A binder for this site on AseR, a bacterial helix-turn-helix repressor, has to deal with mixed chemistry. The target presents the nonpolar side chains of P70, W93 and V94 among polar groups, exposed loop backbone and the positive charges of K77, R80 and R89. Covering nonpolar surface releases water, but any polar group buried along the way needs a new partner.

The target sequence is: MSNQDVPESDACCTPLVREPLTEDWAGDLARMFKALGDPVRLRLLSLVASHKGGEACVCDISDTFDLSQPTISHHLKVLRQAGLLDCERRGTWVYYWVVPAALRQLSAVLLVEGSAADECAEVTA

The starting design, a helical minibinder of 91 residues, is: GKYERIAKEMEREFDAMVADYMKLAHRAERRGVTEEIFDSADKVMDAREDFADAWMALKESPSDKNAKEARKRLDEAARLMGEFKKLVLAQ

This is the structural model for those sequences.
């Protein structure tokens, strides 16, 4: 009967509309959504994600935002601790980039079947 | 109130420190980042994060305790910044 060996590859990527979240996944996702539930952090994430080369130096972020330095530093730390950003010290600078798997997880969880799946794999003639 | 003014003054001090850091970092990159400069920059970056946390706590929960902690962290960042500056300018 079970001839569908579809791998359970991405349980955290299963849309909400397909099955209830487990307690652990709800906790993980809530941490990411809480970090994004701030307009400044959402704009910071977008700035880093859209920056040339997919990564941004703290100096570029500071030049673009009309925010004080401790405010920027705090928000970047919140995004990093939520798993949405990663960073690396290179010489005397720190570079940030968005964690692609985190964004894919958020997108997949919110996906409504029949809309996004149709975009990627339209099967109706 | 008084805690908003205290937080704003620390913000100005920190913003000036970061501007100075950026100038020194550019100078260091042009002349070559030694291991000493790299390690000093790490300490400055850690201290900047510690201050930002304390400053944010002061803004969210104004109190003498939180103001004292934020001042402590800012003074430590300034001390480490002075060490970084000496290393960079000695090149």
């Amino acid at each position: 009967m079970s001839n569908q060996d579809v791998p359970e590859s991405d349980a955290c990527c299963t849309p909400l509309v397909r099955e209830p979240l487990t307690e652990d996944w709800a906790g993980d996702l809530a941490r990411m959504f809480k970090a994004l539930g701030d307009p400044v952090r959402l704009r910071l994430l977008s700035l880093v994600a859209s920056h040339k080369g997919g990564e941004a130096c703290v100096c570029d972020i500071s030049d673009t935002f009309d925010l004080s330095q401790p405010t920027i530093s705090h928000h970047l730390k919140v995004l990093r601790q939520a798993g949405l950003l990663d960073c690396e010290r290179r010489g005397t600078w720190v570079y940030y980039w968005v964690v692609p798997a985190a964004l894919r997880q958020l997108s997949a969880v919110l996906l409504v079947e029949g809309s996004a799946a149709d975009e990627c794999a339209e099967v109706t003639a | 109130g008084k805690y908003e003014r205290i937080a704003k003054e620390m913000e100005r001090e920190f913003d000036a420190m970061v501007a100075d850091y950026m100038k020194l970092a550019h100078r260091a990159e042009r002349r070559g980042v030694t291991e000493e400069i790299f390690d000093s920059a790490d300490k400055v970056m850690d201290a900047r994060e510690d201050f930002a946390d304390a400053w944010m706590a002061l803004k969210e929960s104004p109190s003498d305790k939180n103001a004292k902690e934020a001042r402590k962290r800012l003074d430590e960042a300034a001390r480490l910044m002075g060490e970084f500056k000496k290393l960079v300018l000695a090149q």

Its first two helices supply most of the contacts. All structures and effects on binding described here are a model's predictions, plausible but unmeasured. Each mutant is built on the best design so far, the incumbent, and compared with it.

We begin with E29H. The binder's E29 hydrogen-bonds to target T92, including its backbone, and rests against W93. Predicted affinity falls. Histidine only grazes W93 and loses the bonds to T92, which suggests that a carboxylate suits this loop better. The starting design stays.

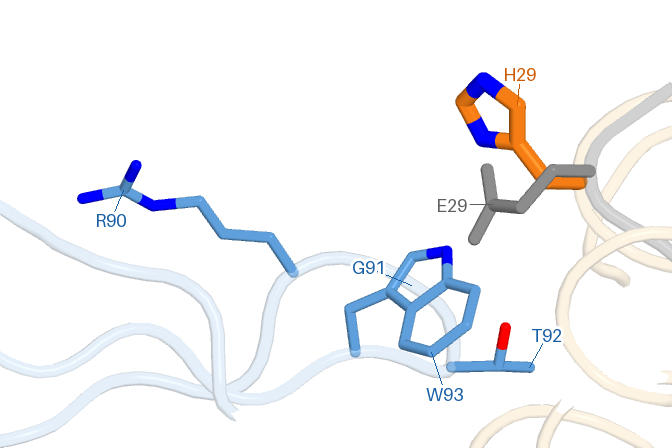
E29H beside target T92 and W93, with the old side chain gray, the new one orange and target residues blue. In every panel, a dashed line is a polar contact in that particular model; only those that persist from model to model count as bonds in the text.

F51Y adds a hydroxyl to a binder ring that lies against target P70. The mutation is expected to hurt badly, and the model cannot place the mutant with confidence. Perhaps the snug, nonpolar contact offers the hydroxyl neither room nor a partner.

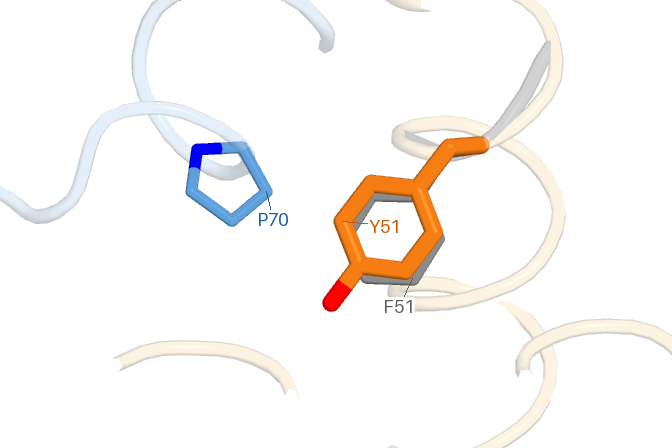
F51Y next to target P70.

The next mutant combines D15N, A25V and F38L. Binder D15 hydrogen-bonds to the backbone of target Q69, while A25 touches W93 and F38 touches G91. Predicted affinity drops sharply. No reliable complex emerges, and the blame cannot be divided among the mutations.

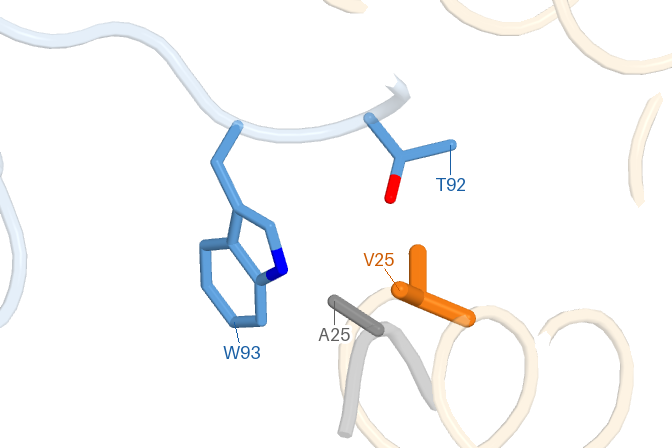
A25V with target T92 and W93.

V18I, E29D and A52G alter the binder's contacts with target Q69, with T92 and W93, and with P70 and S73, respectively. Predicted affinity holds about level, so the incumbent remains. Isoleucine still meets Q69, and the shorter acid hydrogen-bonds to W93 instead of T92. Glycine makes little contact, but binder R48 now reaches target S73, so gains and losses may cancel.

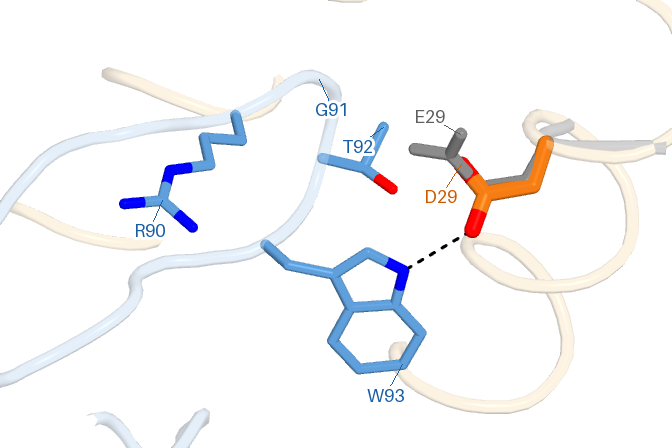
E29D near target T92 and W93.

Now take E29K, A41Y and D42E. Binder E29 and A41 both contact target T92, and D42 forms a salt bridge with R89. A large decrease in affinity is predicted, with no dependable binding geometry. Reversing a charge near a basic loop could be responsible, as could forcing tyrosine into an alanine's space.

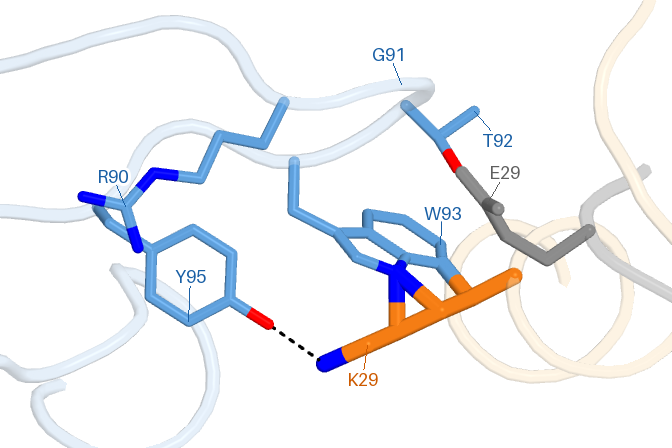
E29K beside the target segment from R90 to W93.

H26K replaces a binder histidine that leans on target W93. Predicted affinity is essentially unchanged, and the mutant is not kept. Lysine scarcely reaches the indole, so this contact probably contributes little.

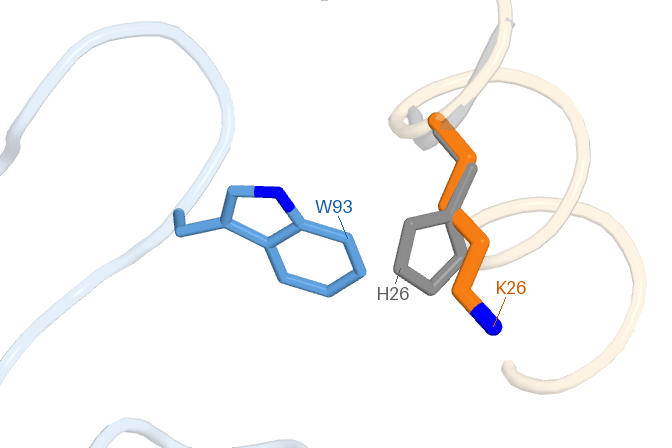
H26K and target W93.

D42E, now alone, lengthens the binder acid paired with target R89. It is expected neither to help nor to hurt, and D42 stays. Glutamate preserves the salt bridge, presumably because both partners are flexible. This points to E29K or A41Y as the trouble in the earlier combination.

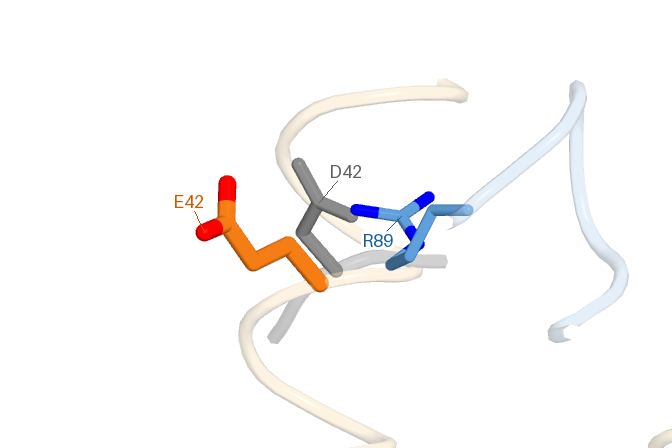
D42E facing target R89.

V18M, R48K and D53M come together. Binder V18 touches target Q69, R48 brushes Q69 and S73, and D53 forms a salt bridge with K77. Predicted affinity decreases. M18 retains Q69, K48 settles against S73, and M53 spreads over H74, K77 and V78. The added packing may not repay the lost ion pair, although no mutation is isolated here.

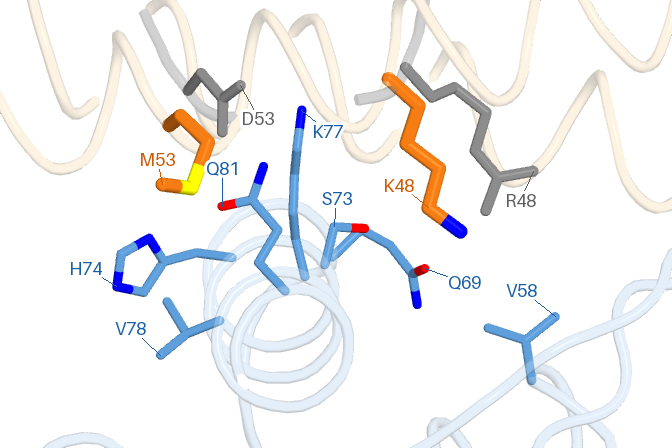
D53M and R48K with target Q69, S73, H74, K77 and V78.

M22F changes a binder methionine that sits against target C59 and W93. Predicted affinity rises, and this mutant becomes the incumbent. Phenylalanine keeps those contacts and adds S62, while binder M45 gains contact with target T92 and W93. A broad, rigid ring probably fills this largely nonpolar patch better than a flexible chain.

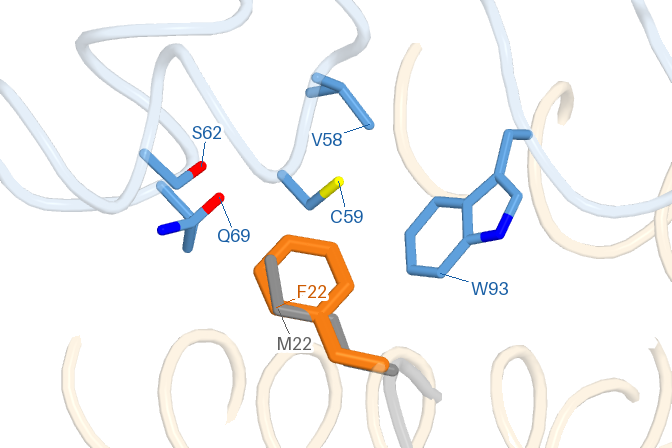
M22F among target V58, C59, S62 and W93.

Consider A28R, A41G and D42N on this background. Binder A28 is at the edge of contact with target T92, A41 rests on it, and D42 pairs with R89. The set is expected to hurt. R28 finds no lasting partner, G41 leaves T92, and N42 offers R89 a neutral hydrogen bond. Binder V33 and M45 also lose T92, so a looser hold on the loop is a plausible cause.

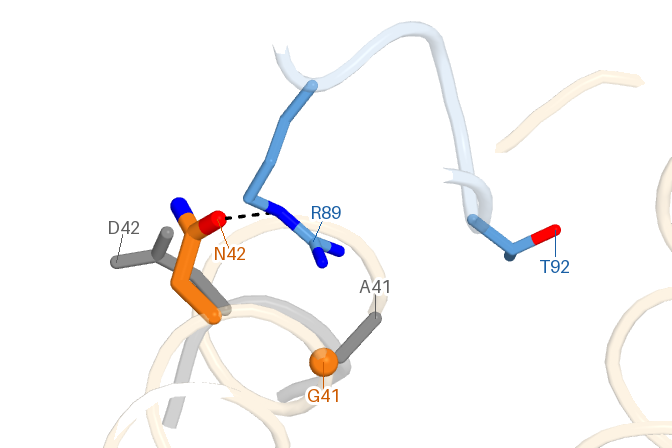
D42N and A41G near target R89 and T92.

A28R by itself replaces only the alanine that skims target T92. Predicted affinity falls steeply, and the docking becomes uncertain. So slight an original contact does not explain this, especially as the preceding mutant carried the same arginine with less damage.

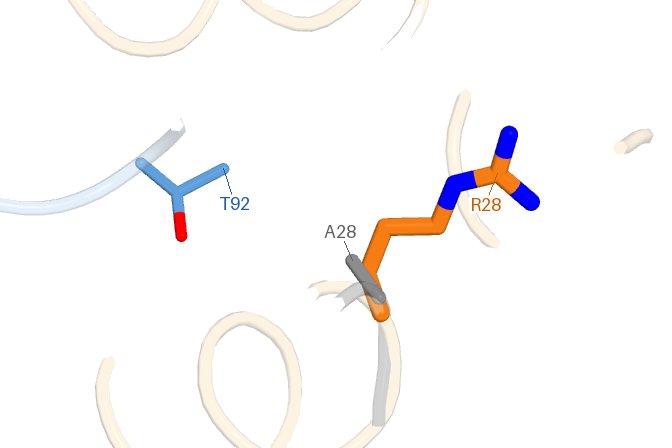
A28R beside target T92.

In the mutant F14E, F38W and D53K, the original binder residues cover target Q69 and P70, contact R89 and G91, and pair with K77, respectively. These mutations are expected to hurt greatly. The model finds no convincing arrangement. Stripping a ring from P70, crowding the loop and setting lysine against lysine could each contribute.

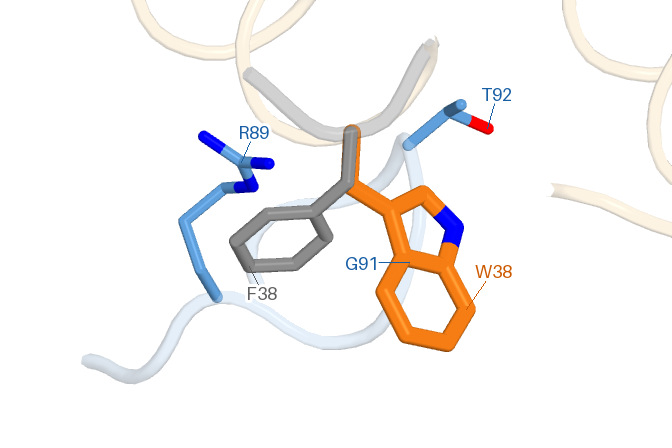
F38W near target R89, G91 and T92, with the mutant laid onto the earlier design's pose.

A28R and D42N return, this time with M45H. Binder A28 grazes target T92, D42 pairs with R89, and M45 lies across R89, T92, W93 and V94. Predicted affinity increases, and all three mutations enter the incumbent. H45 keeps R89 and V94 and hydrogen-bonds to the T92 backbone. N42 makes a backbone hydrogen bond with R89, whose salt bridge passes to binder D46, while R28 has no steady partner. Better polar pairing along the loop may explain the gain, but histidine is never tested alone. Evidently the effect of A28R depends on its company.

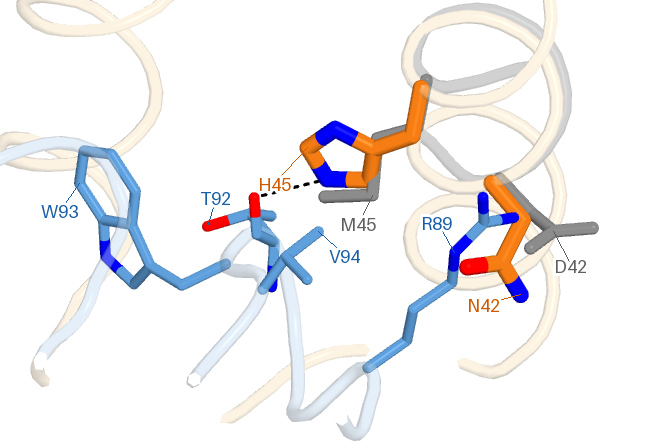
M45H and D42N with target R89, T92, W93 and V94.

F14Y puts a hydroxyl on the binder ring covering target Q69 and P70. Predicted affinity barely moves, and F14 is retained. Tyrosine keeps both contacts, while others shift along the first helix. Unlike position 51, this position seems to have room for a hydroxyl.

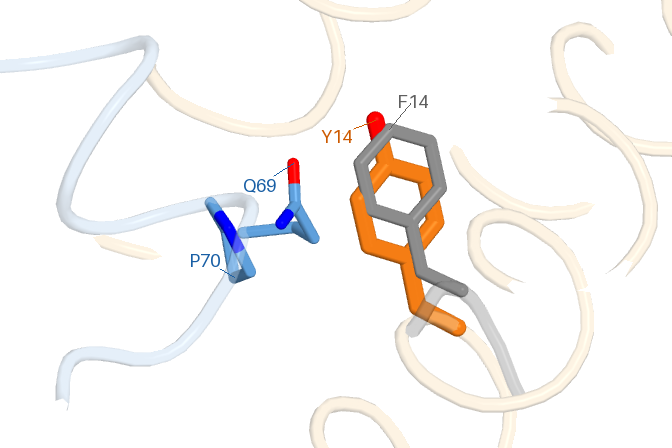
F14Y against target Q69 and P70.

Next come M17Q, K23R and R48Q. Binder M17 and K23 have no persistent target contact, whereas R48 now hydrogen-bonds to target Q69. The combination is expected to help, and it becomes the incumbent. Q17 and R23 stay out of the interface, and Q48 only brushes S73. Elsewhere, binder Y21 gains a hydrogen bond to target R89 and the A25 backbone gains one to T92, while other contacts lapse. The benefit may be indirect, since the new side chains' contacts do not account for it.

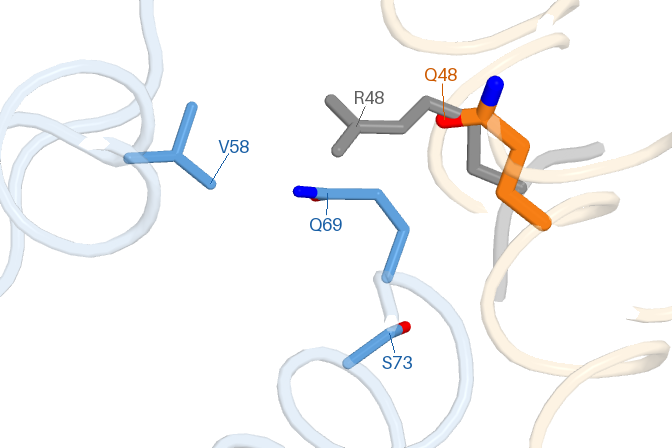
R48Q near target V58, Q69 and S73.

E29K, F51R and D53Y form another mutant. In the incumbent, E29 hydrogen-bonds to target W93, F51 rests on P70, and D53 engages H74 and K77. Predicted affinity plunges, and no trustworthy complex is found. Removing acids and adding bases probably suits this positive surface poorly, and P70 also loses an aromatic partner.

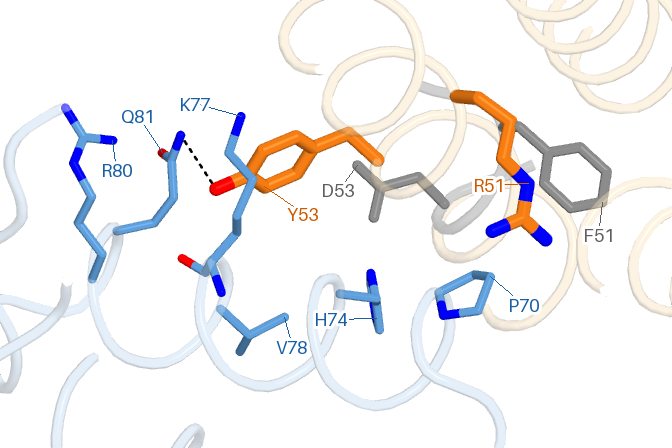
D53Y and F51R with target P70, H74, K77 and R80.

F14L, F22Y and F51L change three binder phenylalanines. F14 covers target Q69 and P70, F22 contacts V58, C59, S62 and W93, and F51 meets P70. Here predicted affinity decreases greatly. L14 keeps its partners, and Y22 gives up V58 but hydrogen-bonds to S62. L51 no longer holds P70, making it a reasonable suspect given F51Y, though the other mutations may share the cost.

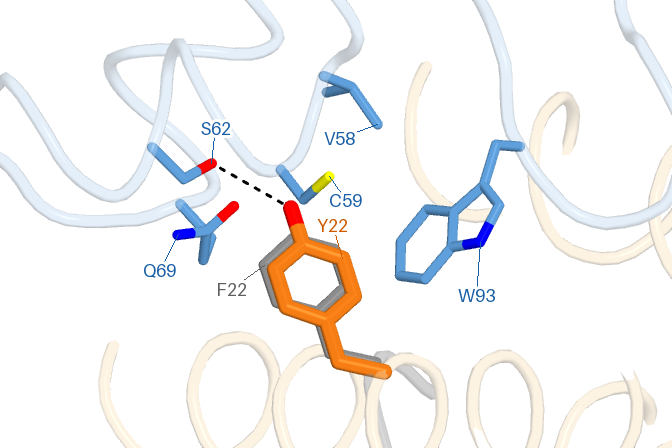
F22Y among target V58, C59, S62 and W93.

E11K reverses the charge of a binder residue lying against target S68 and P70. A large fall in affinity is predicted. Lysine touches the same residues, so local packing does not explain it. Repulsion from the basic site may matter, as may the distant loss of hydrogen bonds from binder Y21 and A25.

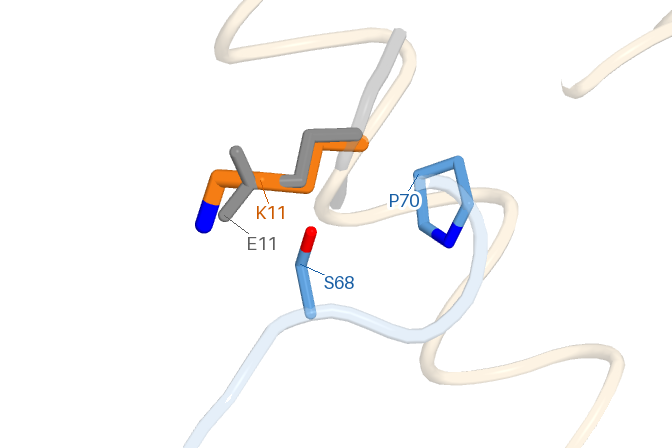
E11K beside target S68 and P70.

The best design overall is therefore the incumbent carrying M17Q, M22F, K23R, A28R, D42N, M45H and R48Q. Its interface is modelled with confidence, and its predicted affinity is far above that of the start.

Its sequence is: GKYERIAKEMEREFDAQVADYFRLAHRRERRGVTEEIFDSANKVHDAQEDFADAWMALKESPSDKNAKEARKRLDEAARLMGEFKKLVLAQ

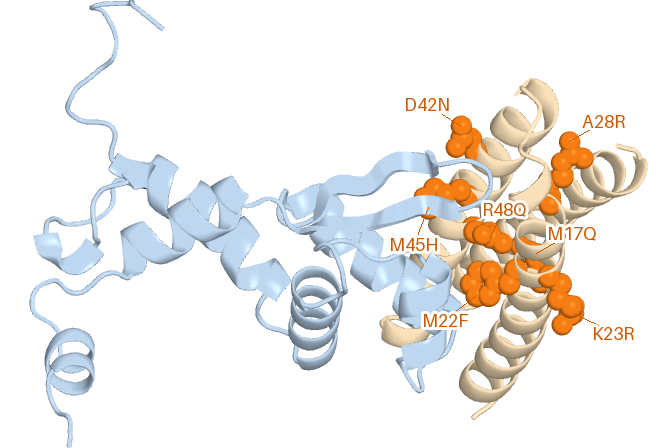
The final complex, with the target pale blue, the binder pale orange and side chains that differ from the start as orange spheres.

The predictions favor a binder that covers two nonpolar patches and supplies polar partners around them. Phenylalanine at binder position 22 suits target V58, C59, S62 and W93, and is the only gain traced to a single mutation. Target P70 is best served by phenylalanine at 51 and an aromatic ring at 14, where tyrosine is also tolerated.

Along the target stretch from R89 to V94, the favored binder has hydrogen-bonding side chains at 21, 42 and 45, with N42 and H45 supported only in combination with R28. It keeps alanines at 25 and 41, although the evidence for these also comes from combined mutations. Acids are favored at 11, at 29 near target W93, and at 53 opposite K77, and binder E49 pairs with target R80 in the final model. The predictions argue against lysine in place of the acids at 11, 29 and 53, against replacing F51, and against introducing R28 on its own.